Engineer: A loop phenylalanine sits in the middle of this site on Rpo8, a subunit of DNA-directed RNA polymerase from Sulfolobaceae. The binder is an antibody Fv, with its heavy chain (HC) and light chain (LC) each numbered sequentially.

Target: MLSKNSYEYQELCRITSIEQGAIRGIDVIKLDCGKIKIDVDMISQINVFTANQQVKFIISKNKPEFTNNDFCAHGYVVTEKHQESYVTIISLFGPLIRIVSDESFCNKYNISIMDHVYVCIIKT

Starting Fv: VH: EVQLVQSGAEVKKPGESLKISCKGSGYTFKLYFIGWVRQMPGEGLEWLGIIFPLNSASKYSPSFQGQVTISVDKSINTAYLHWSSLKASDTAMYFCARLGLHLEGKLSRDGVIDPWGQGTLVTVSS VL: EIQMTQSPSTLSASVGDRVTITCRASQSIENFLAWYQQKPGKAPKLLIYKGYNLASGVPSRFSASGSGTEFTLTISGLQPDDFATYYCQQTFLLPRAFGQGTKVEIK

Backbone model:
């Protein structure tokens, strides 16, 4: 009877900086999630976050709960490559999520290439 | 302005190969999914498949898997639809399409096709 | 995959009529549905996005409603320019499938 809320990836992260991206109107939110570092392309017009803010970062096949003060998007996992580190890319149909980890993100969190995911940044 | 411009109409015979093209401009081509939609004479719209140009990751509609090839040359911002051997039943209008953003919120047009290409008529007859 | 069932397939109407086209999804797509108008030989034109929002430049005689699995497009006071084929499309998950289409013909 009890339903478990099972997100593939959920971490409390700190926004280390918000930097102007290569494309006008796109900023890059840089997240420190401990062992994992995440860059989030953000349309400047809809950004609700500031540097040094603590947030919950979620990647889930199921839709998380969120409010108008949060960010959520549909994405597709388009690649994961391994050189010195693993780099996993999620497409938000233009903007990108770039995940850098010391082990395969996809294998660890049971996500496959071309899977649909929700990507959410939730204020804490 | 964002545009998709397709190659011109084709008249072919069964068994011939064909590659039609779709060139994108006014946006960062390699970062947006692009796909192909078929419309047979007098019939509805149906997806053939989509491709992510940065790494050529693709997803085909199951009924078209192995029937056509979708590819890109991101250096010239162009997507392709390719038949190795055309059939008369391939006679149709073919549209390329850019898939739009899907954000949860007020500022998104939520995944609509934006834009469509103008269409390429392919006629395959003996 | 999410399947979209659109009805009717063909509809005969006169200028000034109120017409309604329906679209049903095989599972909830929330309000992630678009409507397109298509004229022969042309690419489809966006009318409605996110269930009920009019696209820029679309006349107010077009309206839409619905959520979950059941959706409608309504044209109030049909005009000559409105004789065309209409498609719904779910925009929730890939593949973003289309309905089969509704041809609106002059009576």

Analyst: That is target F93, surrounded by HC Y32, F33 and L99 and LC L94 and R96. Nothing here has been made or assayed; all structures and binding effects are predictions.

Engineer: The first mutant pairs HC L101P with LC R96W. The leucine touches target L92 and P95, the arginine F93. How does it fare?

Analyst: It scores below the starting design, which remains the baseline. No reliable pose emerges. Proline may constrain the loop, or tryptophan may crowd F93.

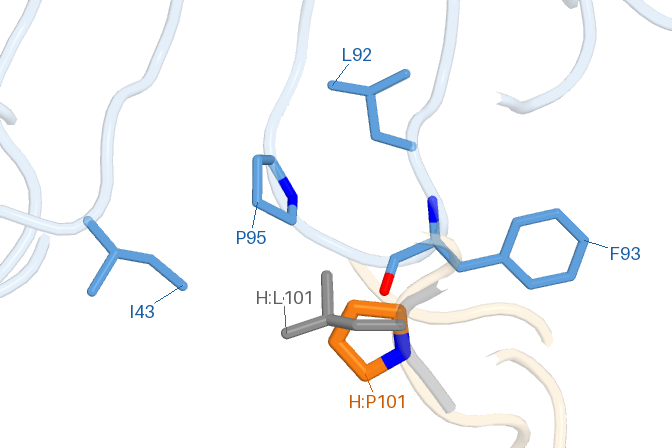
HC L101P near target L92, F93 and P95, with the old side chain gray, the new one orange and target residues blue. Here and below, any dashes link polar atoms that lie close in one sampled model; only those that persist from model to model count as bonds in the text.

Engineer: What about HC T28W, F33K and L101Y? T28 grazes target I23, F33 meets Y76, V78, F93 and M114, and L101 is as before.

Analyst: Predicted binding is greatly reduced, and the placement is uncertain. A lysine charge in that hydrophobic patch is one plausible cause.

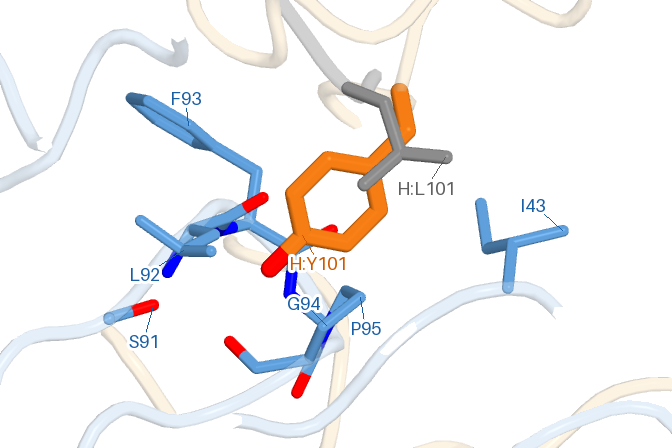
HC L101Y, laid onto the baseline pose, near target L92, F93 and P95.

Engineer: Take HC Y32R with F33Y. Y32 lies against target F93 and G94, beside F33's patch.

Analyst: The pair is computed to be strongly unfavorable, with no dependable pose. Arginine may suit that nonpolar surface poorly, though the added hydroxyl could also contribute.

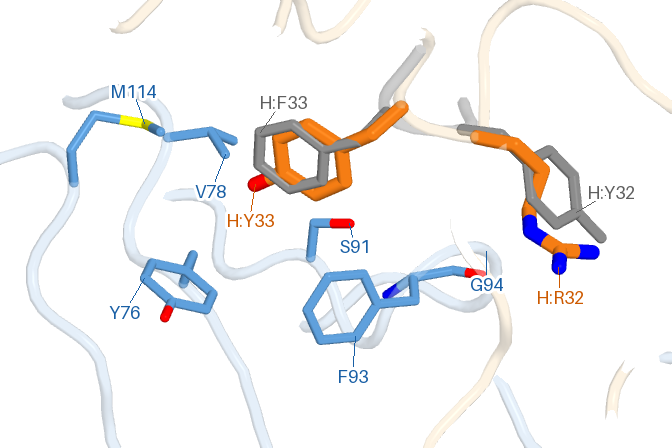
HC F33Y and Y32R near target Y76, V78, F93 and G94.

Engineer: And HC T28W with L103S? T28 brushes target I23, while L103 rests on F71 and A73.

Analyst: This scores below the baseline. W28 still only grazes I23, and S103 holds no steady contact. HC H102 loses its backbone hydrogen bond to target H74, and HC F33 leaves Y76. The leucine probably helps anchor its loop.

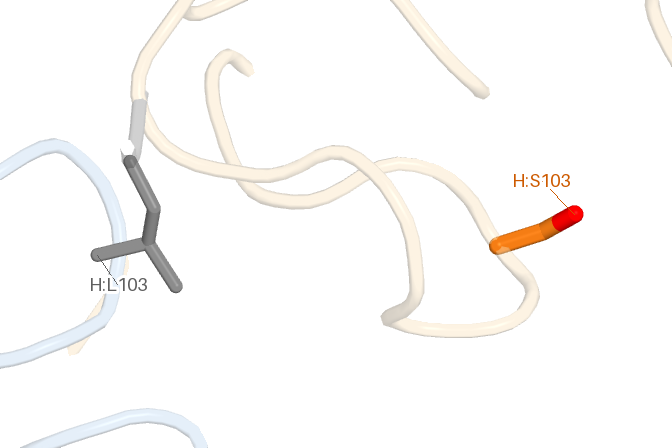
HC L103S, with the old binder laid onto the new pose and no target residue close enough to draw.

Engineer: Next are HC F33M, HC L99M and LC F92I. Both HC residues touch target F93, and LC F92 touches H74.

Analyst: Predicted binding is sharply reduced, and the Fv has no trustworthy placement. Flexible methionines may enclose F93 less well, but no edit is isolated.

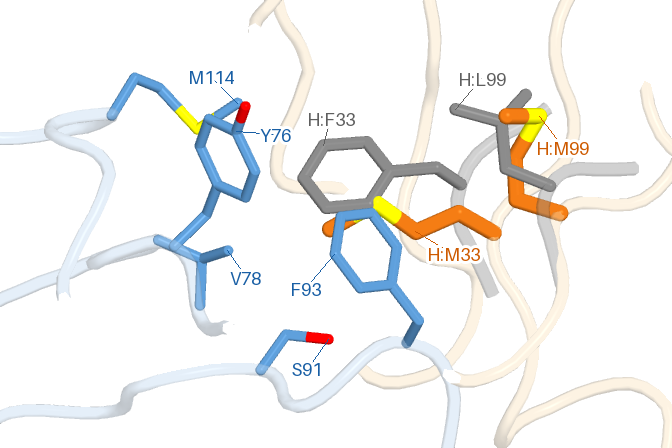
HC F33M and L99M near target V78, F93 and M114.

Engineer: Suppose HC A57S and L99S replace the contacts with target M114 and F93, respectively?

Analyst: That is computed to be unfavorable, without a settled pose. Small polar serines likely cover these hydrophobic side chains poorly.

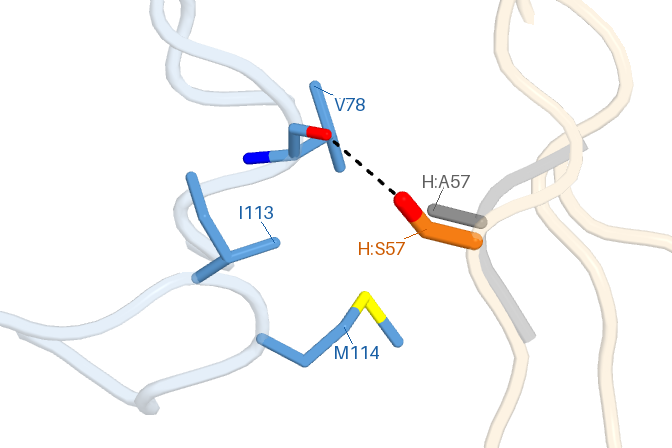
HC A57S near target V78, I113 and M114.

Engineer: Consider HC L31Y with L101A. L31 contacts target G94 and L96, with a backbone hydrogen bond to G94. L101 touches L92 and P95.

Analyst: Predicted binding is improved, so this becomes the baseline. Y31 keeps those contacts and reaches I23. A101 trades its old contacts for a backbone hydrogen bond to F93, while HC L103 leaves A73. The larger ring may cover more surface, and alanine may let the backbone approach.

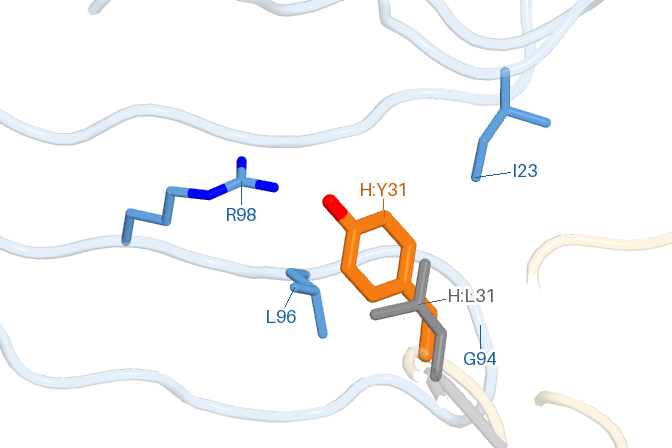
HC L31Y near target I23, G94, L96 and R98.

Engineer: From there, what of HC Y32R with LC L94R? Y32 meets target F93 and G94. L94 touches Y76 and F93, and its backbone hydrogen-bonds to Y76.

Analyst: It scores far below the baseline, and its position is unresolved. Two new charges beside F93 are probably costly to bury.

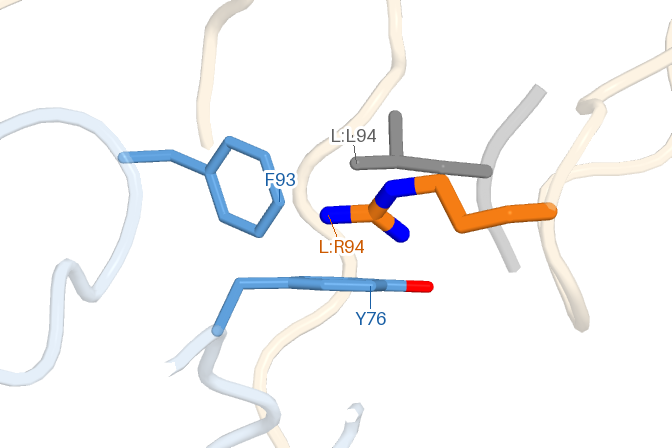
LC L94R, laid onto the baseline pose, near target Y76 and F93.

Engineer: Now HC F33W, LC F32Y and LC F92L. F33 occupies the patch around target V78 and F93, F32 has no steady partner, and F92 touches H74.

Analyst: The trio is computed to be favorable and carries forward. W33 keeps V78, F93 and M114, leaves Y76 and hydrogen-bonds to S91. LC Y32 hydrogen-bonds to target K63 and touches H74, while LC L92 makes a backbone hydrogen bond to H116. Tryptophan seems to supply both bulk and a well-placed donor, but the credit is shared.

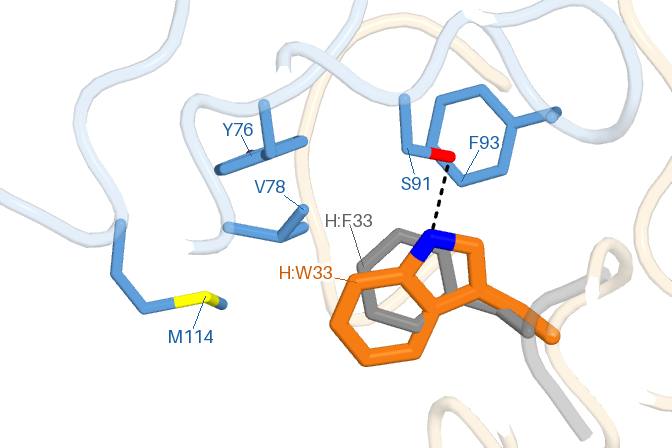
HC F33W near target V78, S91, F93 and M114.

Engineer: What does HC A57L do alone? In this baseline the alanine has no steady contact.

Analyst: It scores above the baseline and is kept. Leucine reaches target V78, I113 and M114, apparently filling hydrophobic space that alanine leaves open.

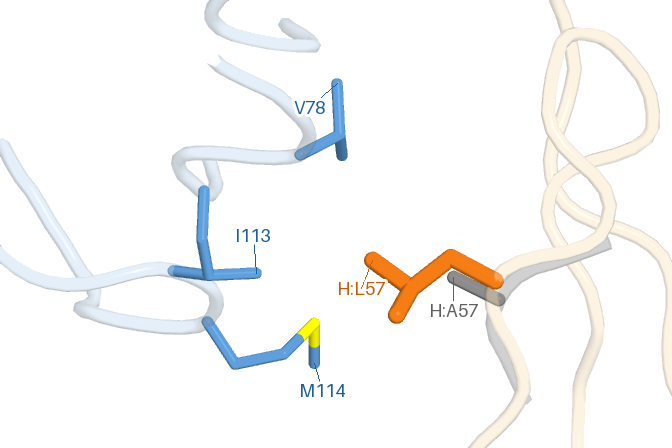
HC A57L near target V78, I113 and M114.

Engineer: And HC K106R, where the lysine just brushes target I46?

Analyst: Predicted binding is greatly reduced, with no credible pose. The charge is conserved, and that faint contact doesn't explain the drop.

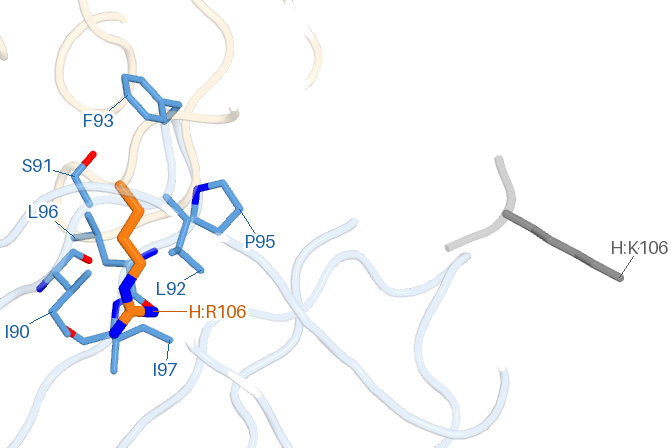
HC K106R, laid onto the baseline pose, near target L92, F93 and P95.

Engineer: How about HC Y32H with R109I? Y32 lies on target F93 and G94, and R109 has no lasting contact.

Analyst: Predicted binding is improved, and both edits join the baseline. H32 keeps only G94, and I109 grazes I43. HC L103 regains A73, while HC A101 stops resting against F93. These contacts don't clearly explain the gain.

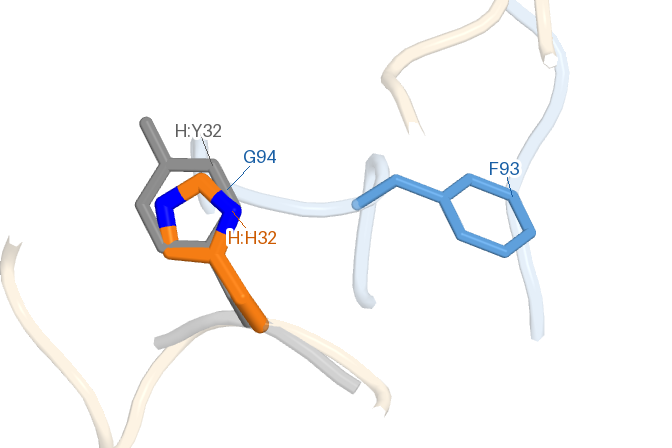
HC Y32H near target F93 and G94.

Engineer: Then HC L103I, at the leucine contacting target F71 and A73?

Analyst: Predicted binding is essentially unchanged, so leucine stays. Isoleucine keeps F71 and exchanges A73 for I46, suggesting either hydrophobic shape serves.

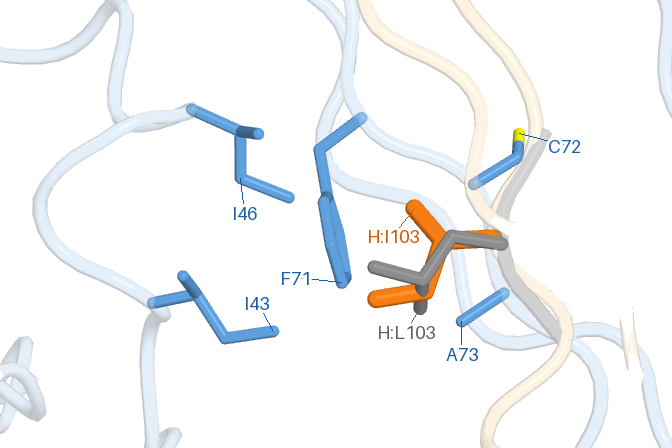
HC L103I near target I46, F71 and A73.

Engineer: Take HC Y31H, F52I and G100A. Y31 covers target I23, G94 and L96, F52 meets V78 and S91, and G100 skims F93.

Analyst: Together they are computed to be strongly unfavorable. The pose shifts, and H31 loses I23 and the backbone bond to G94. I52 swaps S91 for M114, and A100 still skims F93. HC W33 gains Y76, but HC L57 leaves I113, HC L103 leaves A73 and LC L94 leaves F93. The two large rings may help seat the Fv.

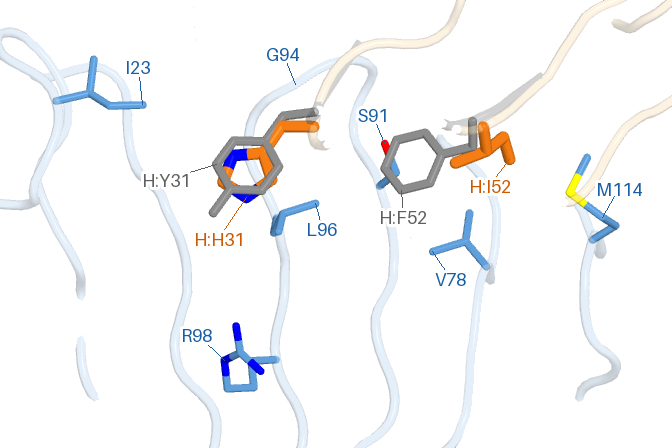
HC Y31H and F52I near target I23, V78, S91 and G94.

Engineer: What about HC F52H with E104R? F52 touches target V78 and S91. E104 forms a salt bridge with K63, contacts F66, and hydrogen-bonds to H74 and the C72 backbone.

Analyst: This mutant scores far below the baseline. H52 keeps V78 and hydrogen-bonds to S91, but R104 has no steady contact. LC L92 gains side-chain contact with H116, while HC L103 loses A73 and LC L94 loses F93. Reversing the charge beside K63 is the likelier cause.

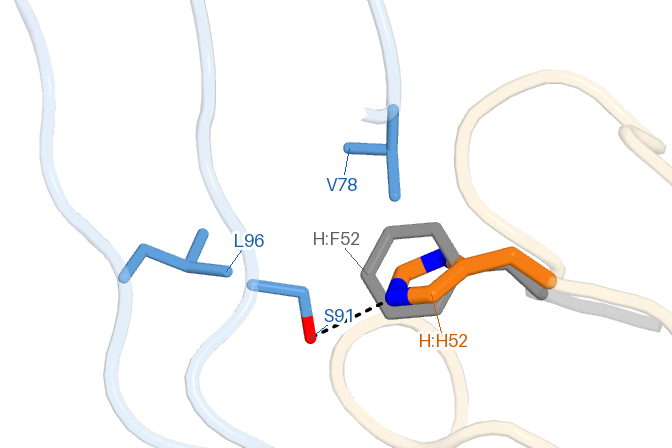
HC F52H near target V78, S91 and L96.

Engineer: Which design is best overall?

Analyst: The one carrying HC L31Y, Y32H, F33W, A57L, L101A and R109I with LC F32Y and F92L. It scores far above the start, with a confidently modelled interface, although the hydrogen bonds from HC A101, LC Y32 and LC L92 are not among its final contacts.

Final Fv: VH: EVQLVQSGAEVKKPGESLKISCKGSGYTFKYHWIGWVRQMPGEGLEWLGIIFPLNSLSKYSPSFQGQVTISVDKSINTAYLHWSSLKASDTAMYFCARLGAHLEGKLSIDGVIDPWGQGTLVTVSS VL: EIQMTQSPSTLSASVGDRVTITCRASQSIENYLAWYQQKPGKAPKLLIYKGYNLASGVPSRFSASGSGTEFTLTISGLQPDDFATYYCQQTLLLPRAFGQGTKVEIK

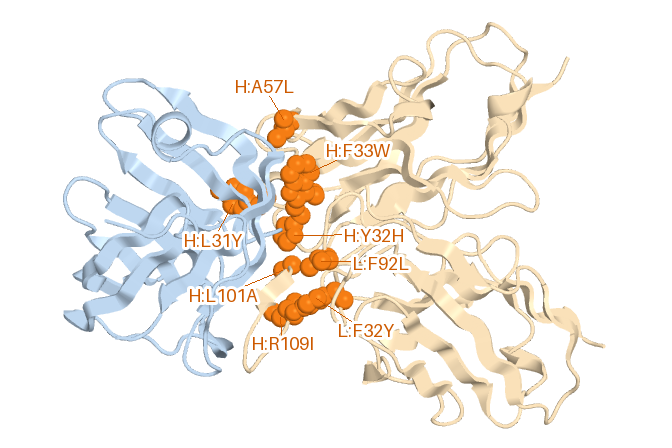
The final complex, with the target pale blue, the binder pale orange and side chains that differ from the start as orange spheres.

Engineer: So what does this target want?

Analyst: The predictions favor hydrophobic cover for target F93, V78 and M114: tryptophan at HC 33, phenylalanine at HC 52, and leucines at HC 57, HC 99 and LC 94, with LC R96 also against F93. They favor tyrosine at HC 31 spanning target I23 to L96, a small residue at HC 101, and leucine or isoleucine at HC 103 on F71. HC E104 and LC E30 pair with target K63, while HC H102 and E104 bond to the backbone of the C72–H74 strand.

They disfavor new positive charges around F93, serines at hydrophobic contacts, charge reversal at HC 104 and arginine at HC 106. Only the HC 57 leucine, HC 103 isoleucine and HC 106 arginine appear as single edits, so the other preferences are less certain.